How can a small antibody domain hold a surface that mixes exposed β-strands, oily side chains and charged groups? Nonpolar patches reward close packing, but any polar group buried along the way needs a partner to replace the water it gives up. The target posing this problem is the energy transducer TonB from Psychrobacter, possibly just one domain of it, and the binder is a 125-residue nanobody.

Target sequence: EKAAQEKAAQEKAAQEKAAQEKAAQEKAAANNKPKSFSASQARWKRKPKFELPQQVDRRARLGEIFNLTLEVIVDKQGNVTKVTVTKSSGNQIVDNATITEVKRSKLHPFTEDNLPVVGKIILPVEYVKK

Starting nanobody: QVQLVESGGGSVQAGGSLRLSCAASGKDLFMYTMGWFRQAPGKEREGVAALRAASGGTYYADSVKGRFTVSLDNAKNTVYLQMNSLKPEDTALYYCAAKENPFGKPLSPEEYDYWGQGTQVTVSA

Predicted starting complex, target first:
């Protein structure tokens, strides 16, 4: 009888601890969800330098256009932590070079109510062979 | 919000040169397309030249190719239009404009979000 009561009390305490940990985990996850911003709201500390890679530049026709769109995740310190191509230029060398250059860039942190937040922007990039 | 201020307009004889400046404030131009437009009396506003700031891509109307050059000074956040070999038909009020979306038609005034006040260019025969 006493051993069953102790087991039940231990199980209840474990359930309460698990529920508290789950609630804390869910709150932490919600607080870290990226907030969407427009590309024009980005303030660059270190601007990306968008130049056609030489091997593409040598082969491209005058006036040829390479368009791509990136999804960019920026942490609370302004670092670019993830870059995903959401619309390819049609040229993997161009896409990869653009990802690399954006990953090297730095932004001022995005803010909400004067507090830094994880930000997400959709960044369109266009190259034109000159 | 972007504020654009043009300068450098004036009067010049045919064959002469002028350089227009468009100083931008409020936001960095890096992700903008910058355009130069003009409007002569009784005519519709037309695109003259445009520059995609991030990549340096440039666009020109056929009537000004080889005579006009658009450029950007990132340090001064200023766009220039160098106009050479000017003709009387270049006489117009010249506007600087900016649009956020780098895609689309760079010489279509309907696509631009922010406009300067304009600077007059007059070319006498």
């Amino acid at each position: 009888e006493k051993a069953a009561q102790e087991k039940a009390a231990q199980e209840k305490a474990a359930q309460e601890k698990a529920a508290q940990e789950k609630a804390a985990q869910e709150k932490a996850a919600a607080n870290n969800k990226p907030k969407s911003f427009s590309a024009s709201q980005a303030r660059w500390k270190r601007k990306p330098k968008f130049e056609l890679p030489q091997q593409v530049d040598r082969r491209a026709r005058l006036g040829e256009i390479f368009n791509l769109t990136l999804e960019v995740i920026v942490d609370k310190q302004g670092n670019v932590t993830k870059v995903t191509v959401t619309k390819s230029s049609g040229n993997q060398i161009v896409d990869n070079a653009t990802i690399t250059e954006v990953k090297r860039s730095k932004l001022h942190p995005f803010t909400e109510d004067n507090l830094p937040v994880v930000g997400k922007i959709i960044l369109p990039v266009e190259y034109v062979k000159k | 919000q972007v504020q654009l201020v043009e300068s450098g307009g004036g009067s010049v004889q045919a064959g002469g040169s002028l350089r227009l400046s468009c100083a931008a404030s409020g936001k960095d131009l890096f992700m903008y397309t910058m355009g130069w437009f003009r409007q002569a009396p009784g005519k519709e506003r037309e695109g003259v030249a445009a520059l995609r700031a991030a990549s340096g891509g440039t666009y020109y109307a056929d009537s000004v190719k080889g005579r006009f050059t658009v450029s950007l000074d990132n340090a001064k956040n200023t766009v220039y239009l160098q106009m050479n070999s000017l003709k009387p038909e270049d006489t117009a009020l010249y506007y600087c404009a900016a649009k956020e979306n780098p895609f689309g038609k760079p010489l279509s005034p309907e696509e631009y979000d922010y406009w300067g006040q304009g600077t007059q260019v007059t070319v006498s025969a």

Residues are numbered sequentially along each chain, not by an antibody numbering scheme. Every structure and outcome here is computed, and nothing has been measured.

In the starting model, the nanobody's CDR1 loop meets the target's loop residues W44, K47, P48 and F50. CDR2 gathers around E126 on a target strand, while CDR3 reaches that strand, N67 on another, and S40 in a helix. Each candidate is compared with its parent, the best design up to that point.

## Candidate 1: position 54

Problem: What does A54Q, a longer and more polar side chain in CDR2, do to predicted binding?

Solution: Predicted affinity rises. Binder A54 only packs against target F50. Glutamine keeps that contact and adds hydrogen bonds to the backbone of target P124 and E126, while binder M31 gains contact with target S40. An exposed strand offers backbone groups to an amide long enough to reach them, which probably explains the gain. This candidate becomes the parent.

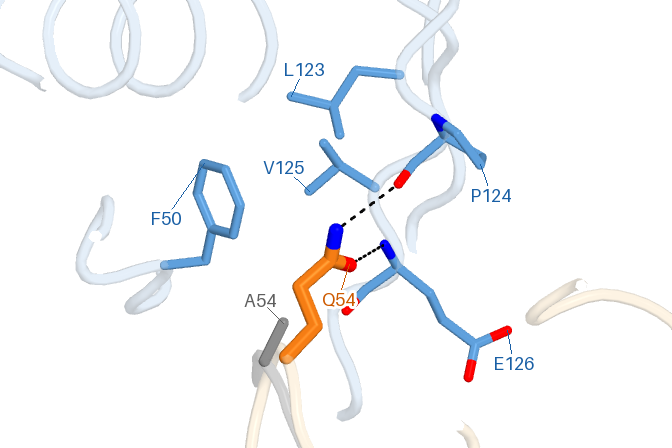
A54Q is shown near target F50 and the L123 to E126 stretch, with the old side chain gray, the new one orange and target residues blue. Only one of the repeated predictions is pictured each time, with dashes for its possible hydrogen bonds; a bond that most other predictions lack is treated as absent in the text.

## Candidate 2: positions 28, 30 and 56

Problem: How does the design fare with D28P and F30Y in CDR1, plus G56Y in CDR2?

Solution: It is far inferior by the score, and the model cannot place it reliably on the target. In the parent, binder D28 forms a salt bridge with target K47, binder F30 lies against target W44, K47, P48 and F50, and binder G56 grazes target K130. The swaps remove a charge, add a hydroxyl at a largely nonpolar patch and put a ring where there was no side chain. Any of these could be responsible, and none is kept.

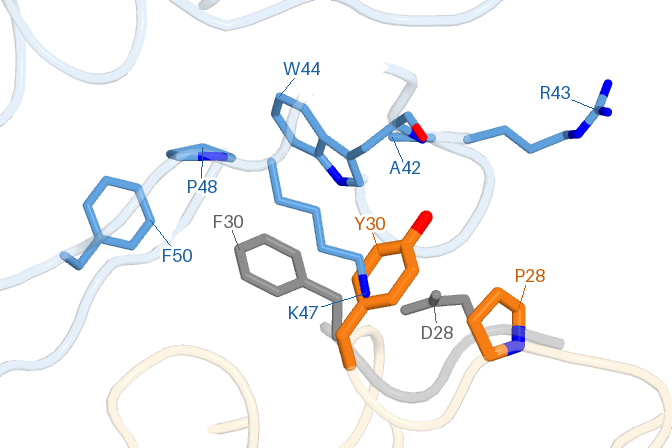
F30Y and D28P are laid onto the parent's pose near target W44, K47, P48 and F50.

## Candidate 3: positions 52, 53 and 100

Problem: What follows when R52N and A53T in CDR2 are combined with E100I in CDR3?

Solution: The combination is predicted to strengthen binding. Binder R52 packs against target E126, whereas the shorter asparagine hydrogen-bonds to it. Position 53 has no lasting target contact before or after. Binder E100 only brushes target S40, but isoleucine packs against it, plausibly suiting the helix surface better than a charged group that prefers water.

Elsewhere, binder K27 gains a hydrogen bond to the target's S40 backbone, and binder F103 reaches target L68. Binder M31 leaves target A39 and S40 and takes over the F50 contact from binder F30. No single swap can claim the credit, and all three pass into the new parent.

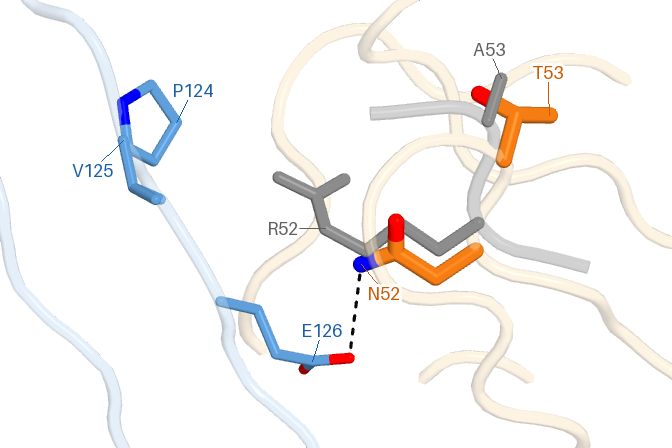
R52N and A53T are shown beside target P124, V125 and E126.

## Candidate 4: position 102

Problem: What is the effect of removing a proline ring from CDR3 with P102A?

Solution: The swap is predicted to be helpful. Binder P102 packs against target P124, and alanine scarcely reaches it, but binder I100 now extends its packing to target A39. A smaller, less constrained residue may let the loop settle against the helix, so giving up a contact need not be a loss. A102 is carried forward.

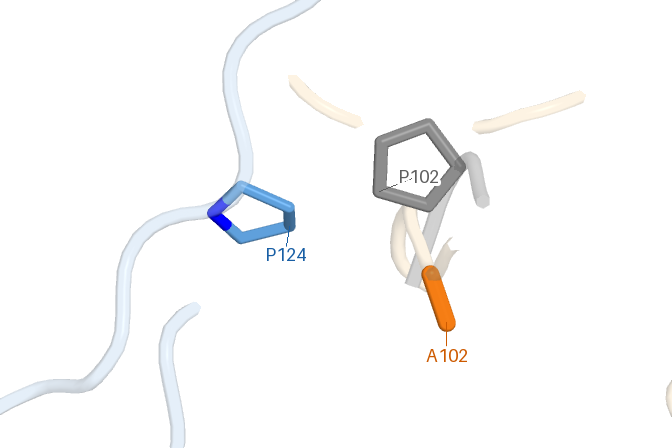
P102A is shown next to target P124.

## Candidate 5: position 52

Problem: What happens when N52G strips this CDR2 position of its side chain?

Solution: Predicted affinity falls. The hydrogen bond from binder N52 to target E126 disappears, and glycine makes no stable contact in its place. Target V125 loses binder F103 but gains binder M31, and the backbone of binder S55 bonds to target K130. These gains apparently do not offset the missing amide or the extra flexibility of glycine. The parent stands.

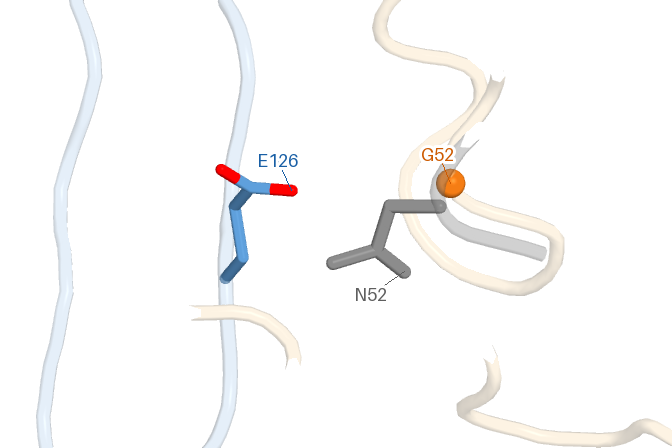
N52G is shown beside target E126.

## Candidate 6: position 28

Problem: Where does D28Y, an aromatic ring in place of a CDR1 acid, leave the design?

Solution: It is far inferior by the score, with no dependable binding pose. Tyrosine cannot reproduce the salt bridge between binder D28 and target K47, and it needs much more room. Because this swap comes alone, it shows that position 28 is sensitive. Loss of the charge pair is a likely reason, though bulk may contribute. D28 stays.

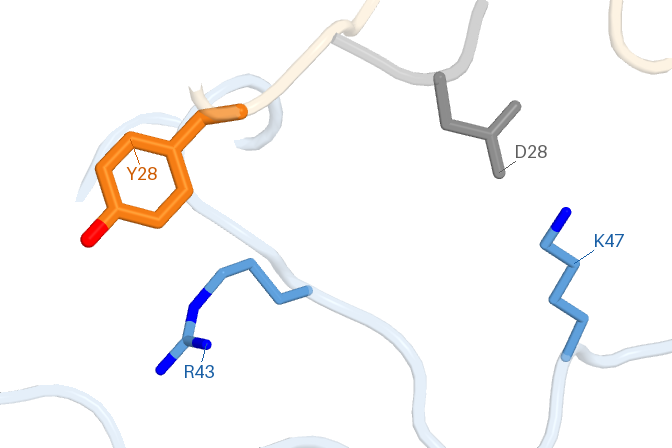
D28Y is laid onto the parent's pose near target R43 and K47.

## Candidate 7: position 100

Problem: Does shortening a CDR3 side chain by one carbon, I100V, matter?

Solution: The swap is predicted to be harmless, though it brings no gain. Valine packs against target A39 and S40 just as isoleucine does, while binder F103 loses touch with target V125. Either branched, nonpolar side chain seems able to cover this part of the helix. The parent keeps I100.

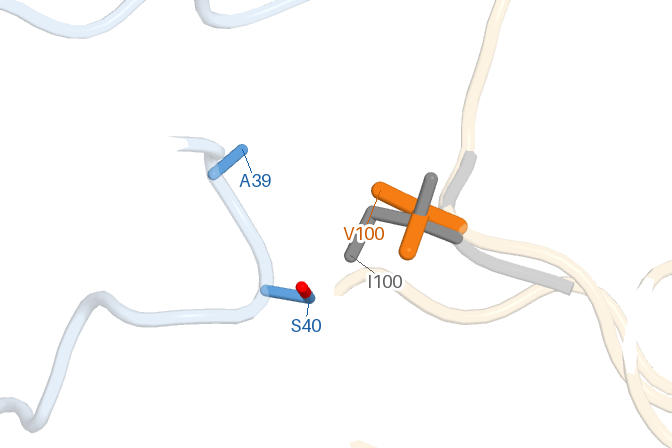
I100V is shown against target A39 and S40.

## Candidate 8: positions 52, 102 and 103

Problem: What comes of N52V in CDR2 together with A102G and F103Y in CDR3?

Solution: Predicted affinity falls sharply. Binder V52 packs against target E126 but cannot hydrogen-bond to it as asparagine does. G102 skims target P124, as alanine did, and also E126. Binder F103 rests on target N67, L68, P124 and V125, whereas tyrosine keeps only N67 and turns to K87.

Binder K27 loses its bond to the target's S40 backbone, and binder S55 trades its hold on the E126 side chain for a backbone bond. New contacts from binder F30 to target F50 and from binder Q54 to the target's P124 backbone do not rescue the design. With so much rearranged, the blame cannot be divided, and all three swaps are dropped.

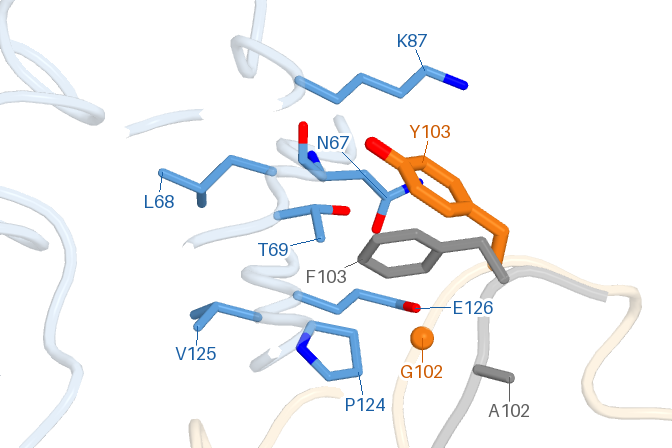
F103Y and A102G are shown among target N67, L68, K87, P124, V125 and E126.

## Candidate 9: position 102

Problem: How does a larger nonpolar residue, A102L, fare in CDR3?

Solution: It is predicted to weaken binding. Leucine restores the packing against target P124 that alanine hardly makes. Both proline and leucine press on P124, and both trail alanine, which suggests that bulk here keeps the loop from sitting well. The parent retains A102.

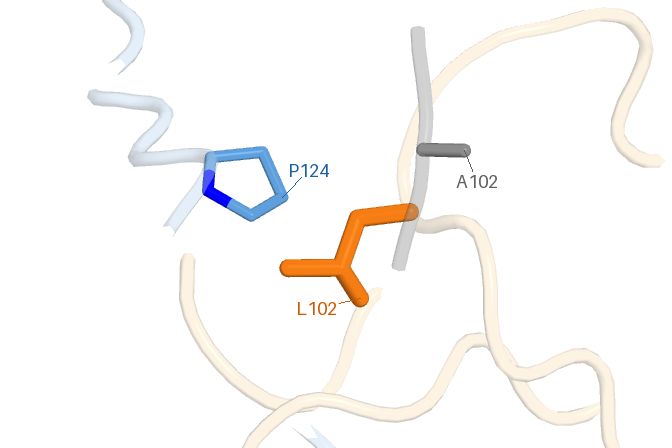
A102L is shown next to target P124.

## Candidate 10: position 99

Problem: What does K99R, one positive side chain for another at the base of CDR3, change?

Solution: The candidate is superior by the score. Neither lysine nor arginine holds a steady contact with the target, so the contacts do not explain the result. Arginine might support the loop from within the nanobody, but that is conjecture. This candidate becomes the parent.

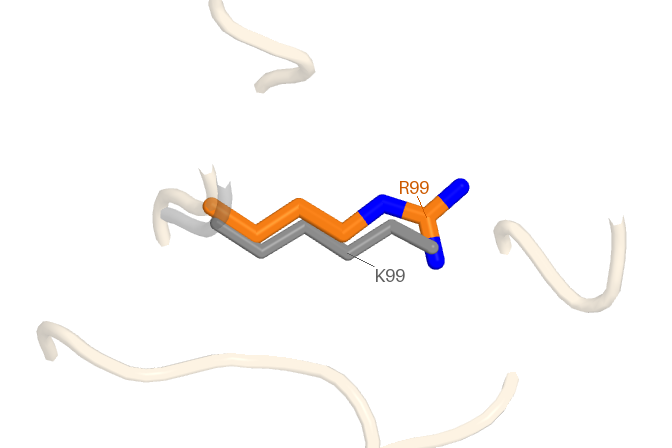
K99R is shown with no target residue close enough to be drawn.

## Candidate 11: positions 30, 57 and 103

Problem: What results from changing all three loops, with F30M in CDR1, G57W in CDR2 and F103I in CDR3?

Solution: Together they are predicted to be very harmful, and no trustworthy pose emerges. The swaps remove the binder's F30 ring from target W44, K47 and P48, and its F103 ring from target N67, L68, P124 and V125. They also put tryptophan where binder G57 lightly touches target E126, V128 and K130. Lost packing and crowding are both plausible, but cannot be separated. The parent is unchanged.

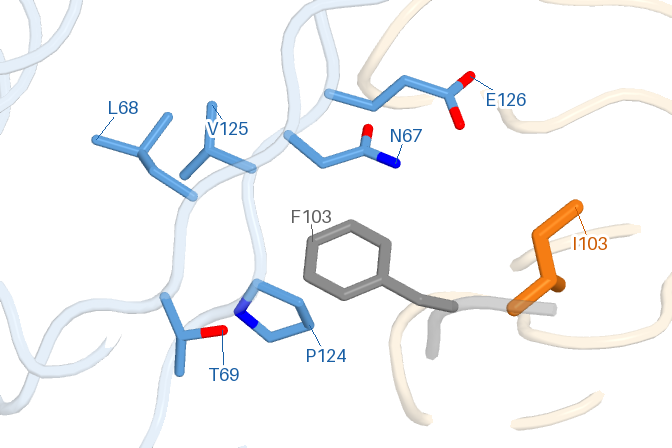
F103I is laid onto the parent's pose near target N67, L68, T69 and P124 to E126.

## Candidate 12: position 110

Problem: What does removing an acid late in CDR3, E110G, do?

Solution: Predicted affinity stays about level. Position 110 has no persistent target contact with either residue. A hydrogen bond from the binder's G56 backbone to target K130, present in this parent, disappears at no evident cost, so it is probably dispensable. The swap is not adopted.

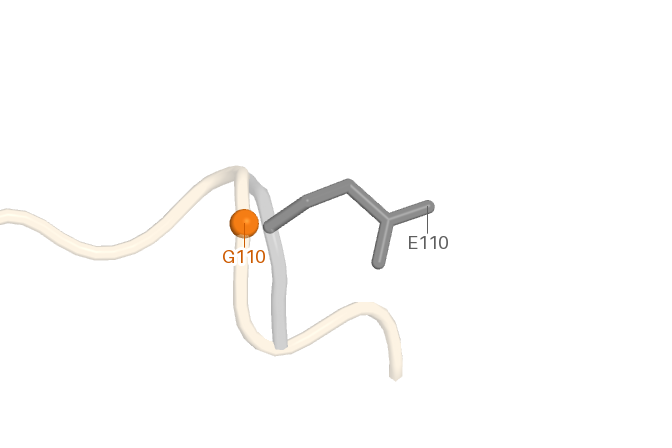
E110G is shown with no target residue near enough to appear.

## Candidate 13: position 57

Problem: What does a small hydroxyl side chain in CDR2, G57S, contribute?

Solution: The swap is predicted to be neutral. Where glycine only grazes target E126, V128 and K130, serine hydrogen-bonds to E126. However, binder Y59 loses its own bond to E126, so one donor seems merely to replace another. Binder K27 gains a bond to the target's A42 backbone, and binder G56 loses its bond to target K130. G57 remains.

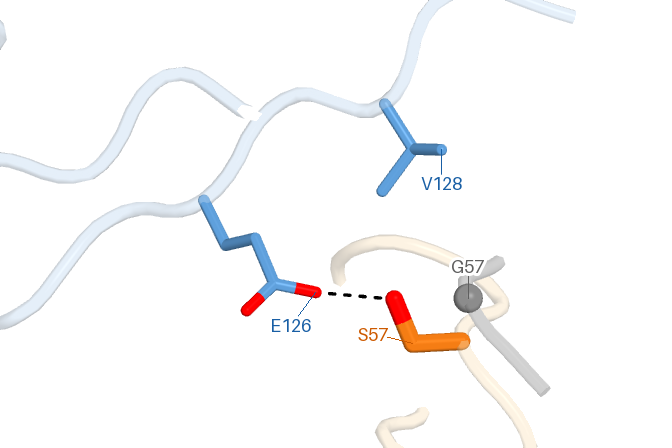
G57S is shown beside target E126 and V128.

## Candidate 14: positions 27, 52 and 54

Problem: How do K27M in CDR1 and N52R and Q54I in CDR2 act together?

Solution: The candidate is far inferior by the score, and its placement on the target is uncertain. In the parent, binder K27 bonds to the target's S40 backbone. Binder Q54 packs on target F50 and V125 and bonds to the E126 backbone. Methionine and isoleucine side chains cannot supply such bonds. Binder N52, by now only just touching E126, gives way to a much longer residue. The lost backbone bonds are plausible causes, but no swap is isolated and none is kept.

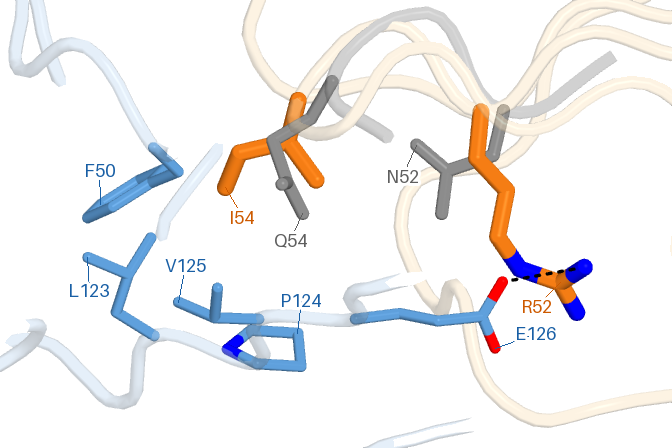
Q54I and N52R are laid onto the parent's pose near target F50 and L123 to E126.

## Candidate 15: position 52

Problem: Can a smaller polar residue stand in for asparagine in CDR2, as in N52S?

Solution: The swap is predicted to be harmful. Both residues make only marginal contact with target E126. Binder M31 gains packing on target F50 and binder Q54 on E126, while binder G56 loses its bond to target K130, a loss tolerated elsewhere. These contacts do not account for the decline. Since glycine also trails asparagine, N52 may help shape CDR2 beyond any direct bond, and it stays.

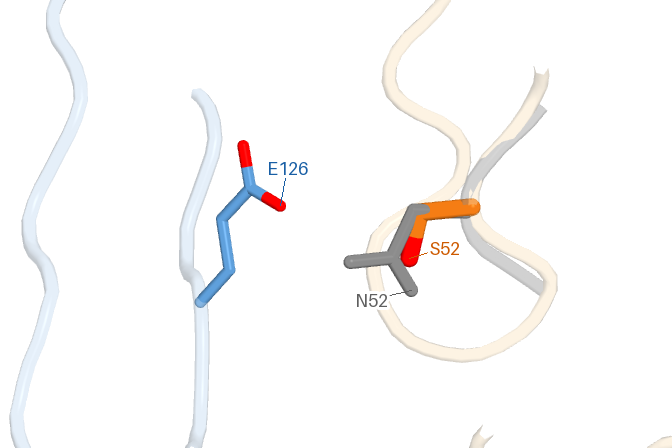
N52S is shown beside target E126.

## Candidate 16: positions 28, 100 and 101

Problem: What is the outcome of D28T in CDR1 with I100W and N101P in CDR3?

Solution: Predicted affinity falls a long way. Binder T28 barely reaches target K47, and the salt bridge is gone. Binder W100 keeps isoleucine's contacts with target A39 and S40 and spreads to L123 and P124. Position 101 brushes target P124 as either residue, and the bond from binder G56 to target K130 is lost. Every candidate lacking D28 does badly, which casts suspicion on D28T, although the large ring or the rigid proline could share the blame. The parent is retained.

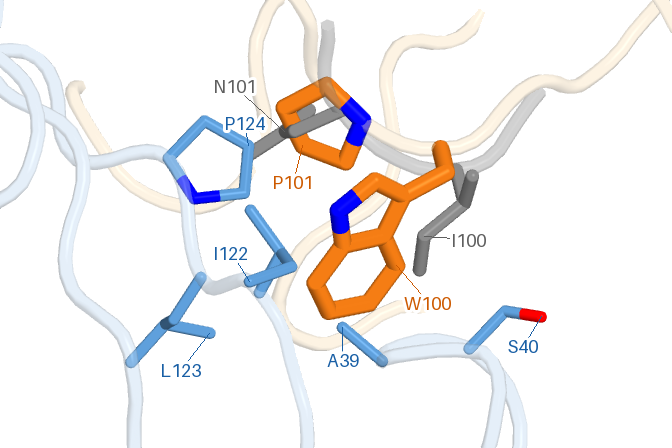
I100W and N101P are shown near target A39, S40, I122, L123 and P124.

## Candidate 17: position 103

Problem: What happens when F103N replaces a CDR3 aromatic ring with a small amide?

Solution: Predicted affinity is essentially unchanged. The ring's packing on target N67, L68, P124 and V125 gives way to a hydrogen bond with target T69. Binder Q54 also loses contact with target V125, and binder G56 with K130. This strand surface has both polar and nonpolar groups, so it may accept either kind of partner. F103 stays in the parent.

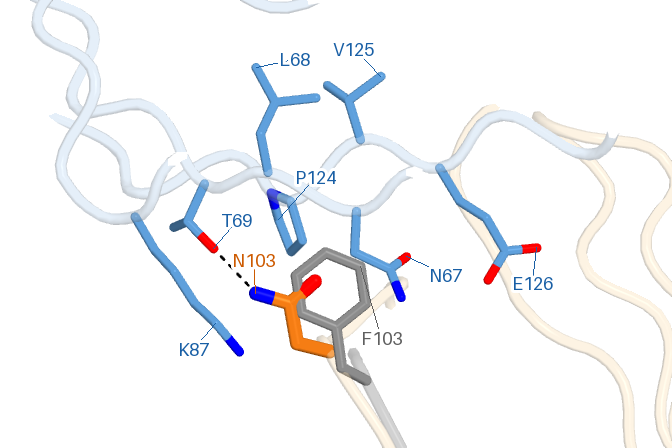
F103N is shown among target N67, L68, T69 and P124 to E126.

## What this target wants

The best design is candidate 10, which carries R52N, A53T, A54Q, K99R, E100I and P102A. It is far superior to the start by the score, and its interface is predicted with confidence.

Final nanobody: QVQLVESGGGSVQAGGSLRLSCAASGKDLFMYTMGWFRQAPGKEREGVAALNTQSGGTYYADSVKGRFTVSLDNAKNTVYLQMNSLKPEDTALYYCAARINAFGKPLSPEEYDYWGQGTQVTVSA

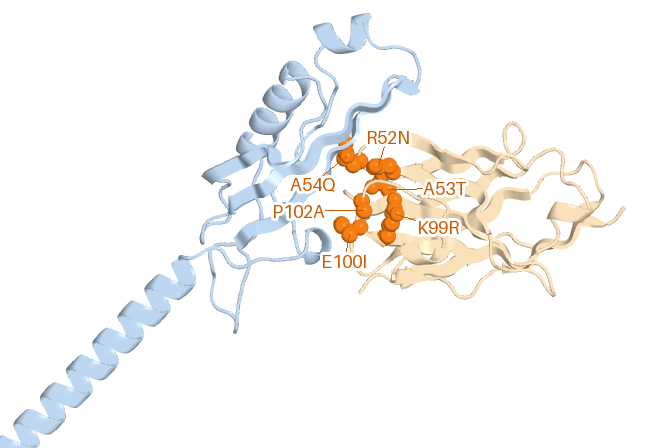
The whole final complex is shown with the target pale blue, the binder pale orange and the side chains that differ from the start as orange spheres.

In CDR1, the predictions favor an acid at binder position 28, paired with target K47. Beside it, binder F30 covers target W44, K47 and P48, binder K27 bonds to the target's S40 backbone, and binder M31 packs on target L123. None of those three is swapped alone, so their individual worth is unsettled.

In CDR2, the predictions favor polar side chains around target E126. Glutamine at binder position 54 reaches the strand backbone while packing on target F50 and V125, and binder S55 and Y59 hydrogen-bond to E126. Asparagine is preferred to glycine or serine at 52, and an extra donor at 57 adds nothing.

In CDR3, they favor isoleucine or valine at 100 against target A39 and S40, alanine at 102 and, for reasons the contacts leave open, arginine at 99. Position 103 accepts either phenylalanine packing or an asparagine hydrogen bond.

The predictions argue against replacing D28, shrinking N52 or adding bulk at 102. They also warn against judging a swap by how much of the target it touches, since on this surface more contact does not reliably mean stronger predicted binding.